# Mutating a minibinder against 3-hydroxyacyl-ACP dehydratase

Target, 3-hydroxyacyl-ACP dehydratase: MFIHSDDITAYIPQRPPIVMIDGIKAVDGPVIRTGFHIAADNIFVEDGKLAAPGLMENIAQTAAARIGYIARQENQPVPLGFIGAVKDLEIFELPPAGADIETTTEIGGTVFNATMVVGKVTLDGKLMAQCEMKIFANPQL

Starting minibinder: SRKNRLSLSEAKREAKEMLLKKFGISEEEADEIVDEAVKIVKEIEGDESDEIDLLVLLRAAFSIVYWRHR

All structures and binding outcomes here were predicted by computation, and none was measured.

1. K3N replaced a binder loop lysine that had no persistent contact with the target. Carrying K3N, the modelled complex appeared as stable as that of the starting design, which remained the current lead. N3 found no partner either, which probably explains why losing the charge mattered little.

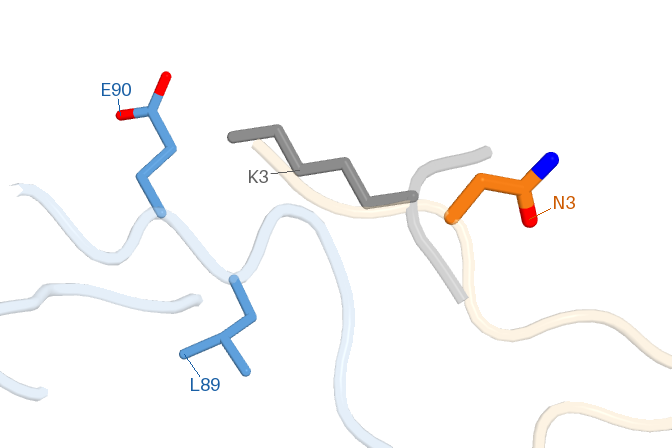
K3N near target L89 and E90, with the old side chain gray, the new one orange and target residues blue. These views use one predicted model apiece and draw its polar contacts as dashes; only those that persist from model to model count as bonds in the text.

2. R70E reversed the charge of the binder's last residue, which lay against target R15. It yielded a binder predicted to grip about as firmly as the current lead, and was not kept. E70 formed a salt bridge with R15, but a charge pair at a chain end may gain little over contact with water.

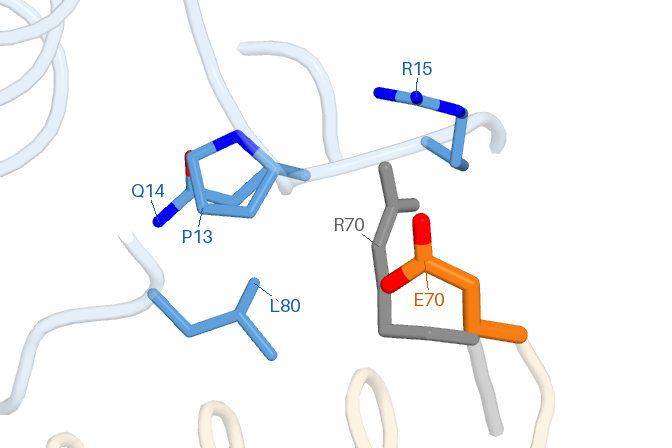
R70E with target P13, Q14, R15 and L80.

3. F62V shrank a residue in binder helix 3 whose ring rested on target F44 and E57. The prediction was that it probably impaired binding, and F62 stayed. The design could not be placed reliably on the target, so its contacts were unknown. Short, branched valine may fill this site poorly, and it is also less suited to a helix.

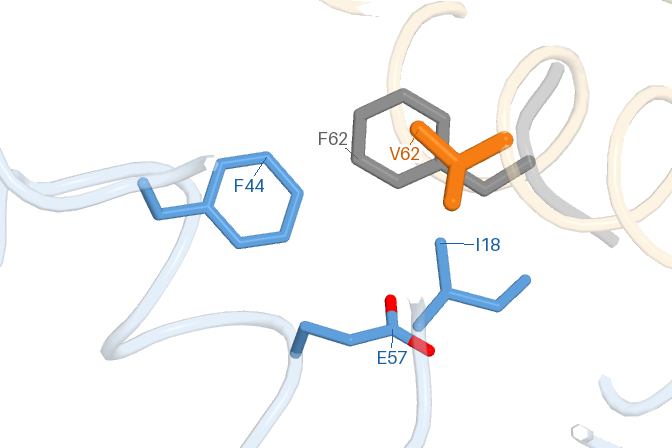
F62V with target I18, F44 and E57.

4. S1H changed the binder's first residue, which grazed target D88. The binder with S1H was a comparable predicted hit to the current lead and was not carried forward. Its position on the target was uncertain, so contacts could not explain the result.

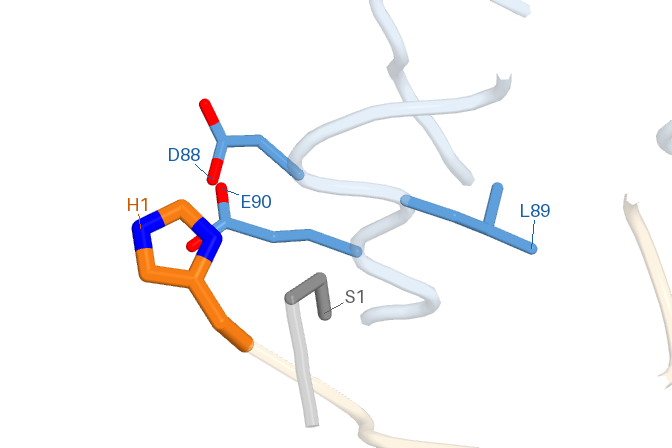
S1H, overlaid on the earlier design's pose, near target D88, L89 and E90.

5. D53N+R59W altered a binder strand residue that brushed target V86, and a helix 3 arginine that lay against target E57, A60 and I83, forming a salt bridge with E57. The variant's predicted affinity decreased, and both mutations were dropped. No dependable binding geometry emerged. A rigid indole may fit badly where a flexible arginine had been, but its effect was not separated from that of D53N.

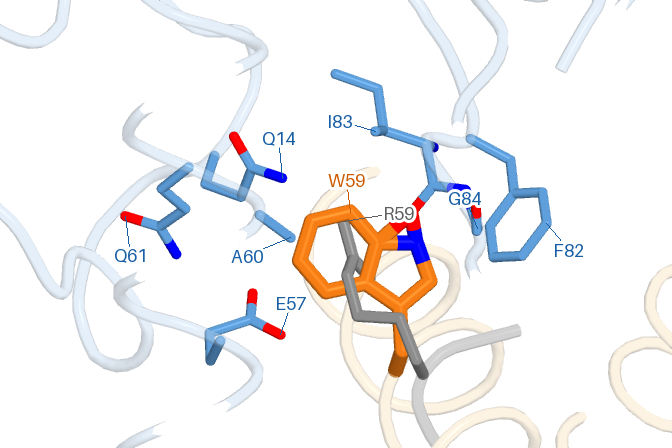
R59W among target E57, A60, Q61 and I83.

6. I44L+A60D changed a helix 2 residue touching target F136 and a helix 3 alanine that hardly reached target F82. For predicted binding, the pair was beneficial, and this design became the current lead. L44 kept F136 and added target G84. D60 settled against target F82 and I83 and hydrogen-bonded to the I83 backbone. Both a better-fitting hydrophobic side chain and a carboxylate paired with a backbone amide could have helped.

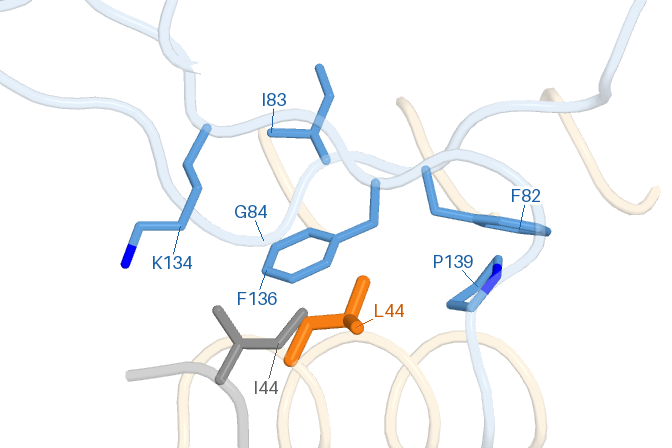
I44L with target F82, G84 and F136.

7. F62L+Y66H replaced two aromatic residues in helix 3. F62 touched target F44, while Y66 touched target P13, Q14, R15 and L80 and hydrogen-bonded to the P13 backbone. With both mutations, the modelled complex appeared as stable as the current lead's, and neither was adopted. L62 still met F44, and H66 kept P13, Q14 and the hydrogen bond. The smaller side chains apparently preserved enough of the interface, although opposing effects could have cancelled.

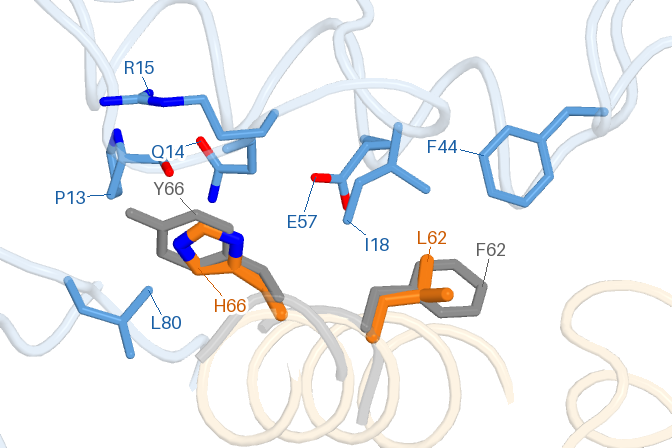
F62L+Y66H with target P13, Q14, R15 and F44.

8. E45G+D60E removed a helix 2 side chain that skimmed target G84 and lengthened the aspartate that touched target F82 and bonded to the I83 backbone. The resulting binder was predicted to grip less firmly than the current lead and was set aside. G45 had no lasting contact, while E60 lost the hydrogen bond and only grazed F82 and I83. The extra methylene may have misplaced the carboxylate, and glycine may also have loosened helix 2.

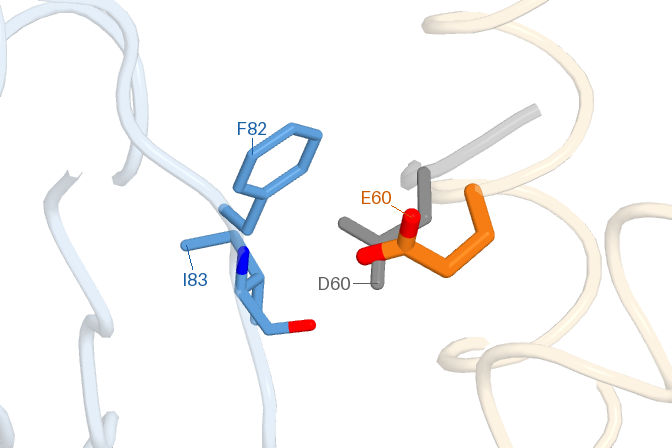
D60E beside target F82 and I83.

9. E45S+F62L changed the glutamate near target G84 and the phenylalanine on target F44. In the model, the pair probably improved binding, and the design became the current lead. S45 and L62 had the same partners as their predecessors. Elsewhere, binder S63 gained a hydrogen bond to the target G81 backbone, and binder Y66 reached target I18. Helix 3 may have seated differently, though neither mutation could be credited alone.

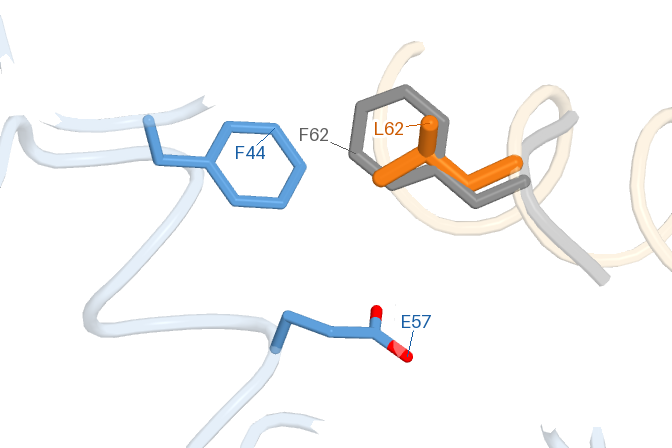
F62L beside target F44 and E57.

10. N4V+L62V put valine at a loop position lightly touching target L89 and at the helix 3 position against target F44. This binder was a weaker predicted hit than the current lead and was discarded. V4 had no consistent partner, and V62 met target I18 instead of F44. Binder L58 also lost target P53, and the bond from binder S63 to target G81 disappeared. Together with design 3, this suggested that valine at position 62 was too short to reach F44.

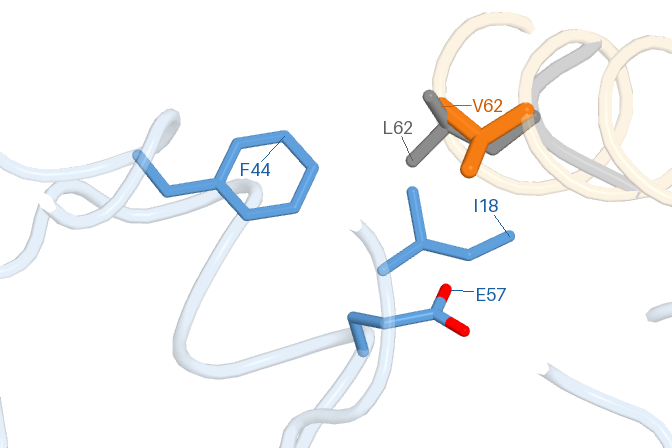
L62V with target I18, F44 and E57.

11. D53H replaced the binder strand aspartate at the fringe of target V86. The variant's computed affinity increased, making it the current lead. H53 only brushed target V86 and L89, so contacts did not readily explain the gain. A mostly neutral ring may suit these hydrophobic neighbours better than a carboxylate.

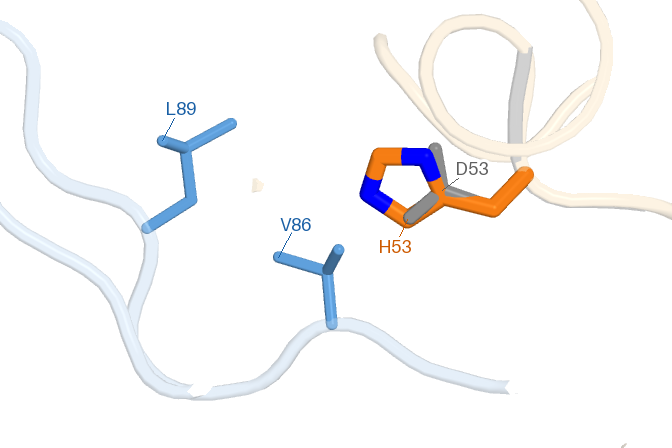
D53H near target V86 and L89.

12. L44K+L58Y changed a helix 2 leucine nestled against target F82, G84 and F136, and a helix 3 leucine on target P53. For predicted binding, the pair was very harmful, and both leucines stayed. K44 retained only F136. Y58 kept P53 and added target F44, which binder K22 no longer touched. Placing a charge among aromatic rings was a likely cost, although a contribution from tyrosine could not be excluded.

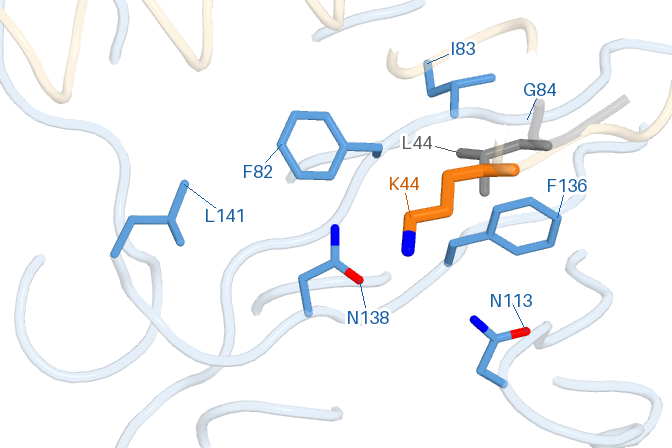
L44K with target F82, G84, F136 and L141.

13. R59N shortened the helix 3 arginine that touched target E57, A60 and I83, with a salt bridge to E57 and a hydrogen bond to the target G81 backbone. Carrying R59N, the modelled complex appeared as stable as the current lead's, so R59 was retained. N59 hydrogen-bonded to E57 and still touched I83. The salt bridge thus seemed dispensable when a neutral polar group could partner E57.

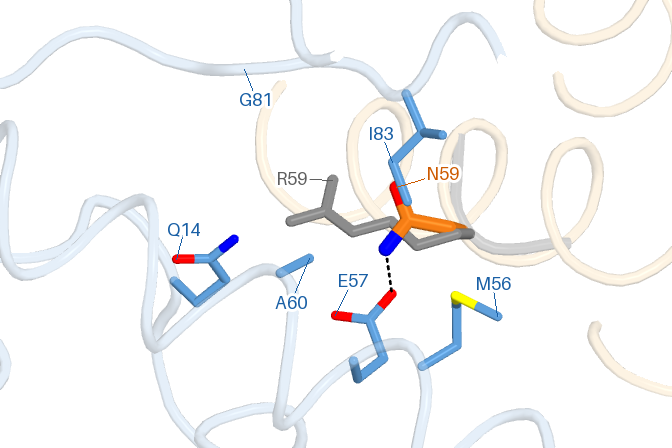
R59N with target E57, A60, G81 and I83.

14. Y66N removed the helix 3 ring that lay across target Q14, R15 and I18. It yielded a binder expected to grip more firmly, which became the current lead. N66 kept R15 and I18 and hydrogen-bonded to the R15 backbone. Binder F23 gained target P17 and binder L62 gained I18, although F23 lost target I43 and binder S63 lost its backbone bond. A compact amide probably matched the main chain of this target loop better than a bulky ring.

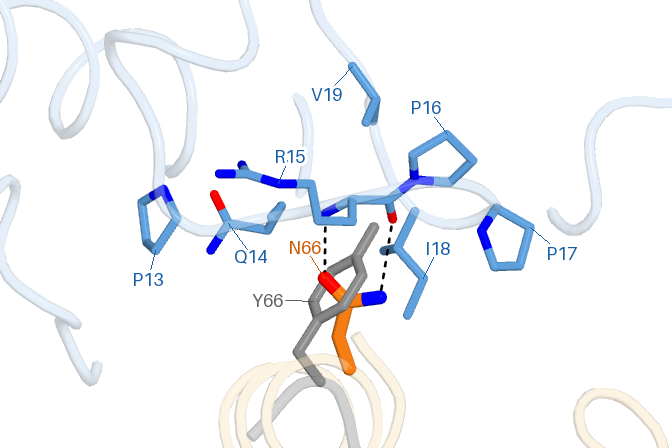
Y66N beside target P13, Q14, R15, P17 and I18.

15. F23I+R59P changed a loop phenylalanine resting on target P17 and I18, and the arginine engaging target E57, A60, G81 and I83. By prediction, the pair probably impaired binding severely, and it was rejected. I23 scarcely reached P17 and I18, and P59 kept only I83. Binder K22 also lost its hydrogen bond to the target I43 backbone and its salt bridge with target E46. Proline offered E57 no polar partner and may have distorted helix 3, compounding the loss of the ring.

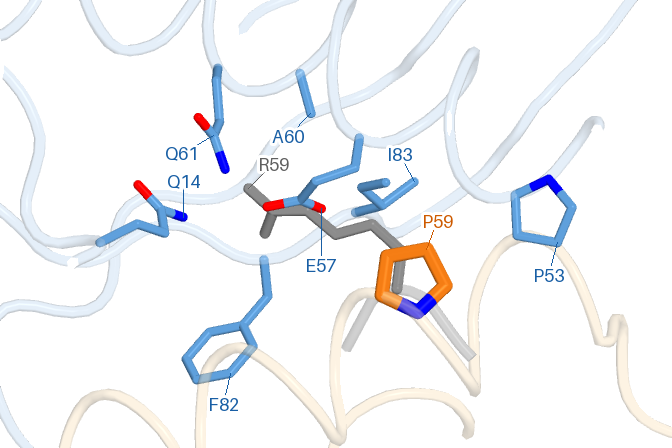
R59P among target E57, A60, F82 and I83.

16. V65L enlarged a helix 3 residue in marginal contact with target I18. The binder with V65L was a weaker predicted hit than the current lead, and valine stayed. L65 still only grazed I18. Binder L62 lost I18 and binder R70 lost target R15, while binder F23 and N66 made new contacts. The extra bulk may have shifted its neighbours, but these mixed changes gave no clear cause.

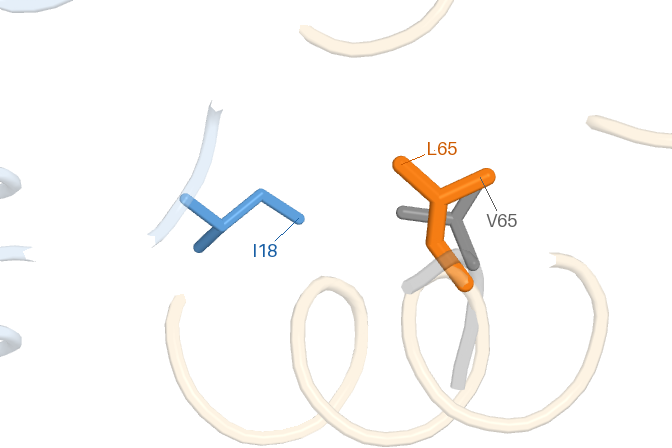
V65L beside target I18.

17. N4V+R59K changed the loop asparagine bordering target L89 and the arginine contacting target E57, A60, G81 and I83. The variant's predicted affinity was maintained, and the current lead stood. V4 again had no regular partner. K59 lost the G81 hydrogen bond but preserved the packing and the E57 salt bridge, as might be expected of another long, flexible cation. Tolerance of N4V here also pointed toward L62V as the liability in design 10.

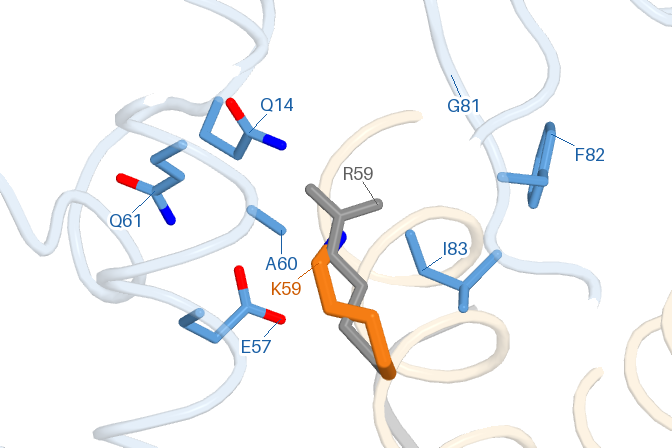
R59K with target E57, A60, G81 and I83.

18. N4Y+L58F+W67E changed the loop residue that brushed target L89 and two helix 3 residues, L58 on target P53 and W67 on target L80. For predicted binding, the combination was beneficial, and it became the current lead. Y4 lay against L89, F58 spanned target F44 and P53, and E67 still touched L80. Among other shifts, binder L44 gained target P139 and L141, while binder I64 lost target F82. The new rings plausibly covered more hydrophobic surface, but no mutation was tested alone.

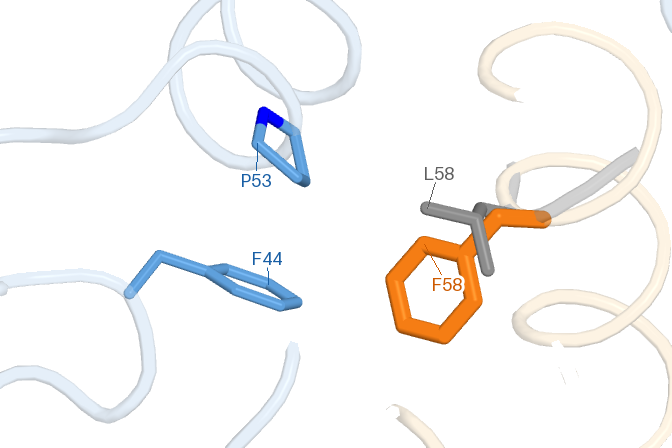
L58F beside target F44 and P53.

Design 18 was the best overall, with a confidently modelled interface and far better predicted binding than the start. It carried N4Y+I44L+E45S+D53H+L58F+A60D+F62L+Y66N+W67E.

Final minibinder: SRKYRLSLSEAKREAKEMLLKKFGISEEEADEIVDEAVKIVKELSGDESDEIHLLVLFRDALSIVNERHR

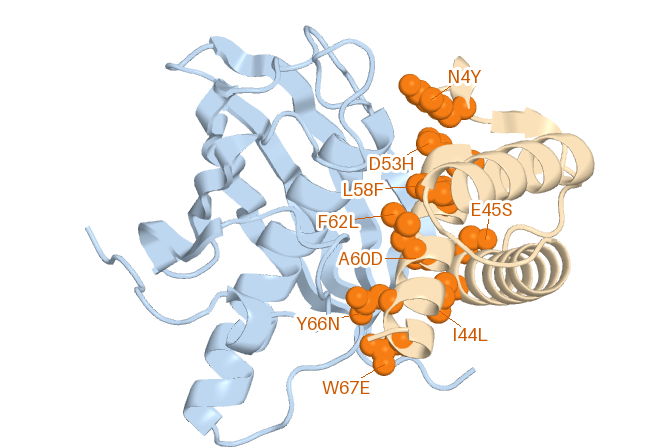
The whole final complex, with the target pale blue, the binder pale orange and side chains that differ from the start as orange spheres.

Against this target, the predictions favored an interface carried by binder helix 3 and supported by helix 2. Its hydrophobic positions were L55 on target A52, P53 and M56; V56 on target I83, A85 and V86; and F58 and L62 on target F44. Position 62 accepted leucine or phenylalanine. From helix 2, I40 and L44 covered target F82 and L141, with L44 also reaching target F136.

The favored polar residues were short ones that met the target's backbone: binder D60 at target I83, and binder N66 at target P13 and R15. Binder position 59 suited a polar partner for target E57, whether arginine, lysine or asparagine. Around these, the best design had histidine at position 53, Y4 on target L89, F23 on target I18 and I43, and K22 paired with target E46. Only D53H and Y66N were isolated as individual gains, and single changes at binder positions 1, 3 and 70 made little difference.

The predictions disfavored valine at binder position 62 and leucine at 65. With less certainty, because these came in pairs, they also argued against lysine at 44, glycine at 45, tryptophan or proline at 59, glutamate at 60 and loss of the ring at 23.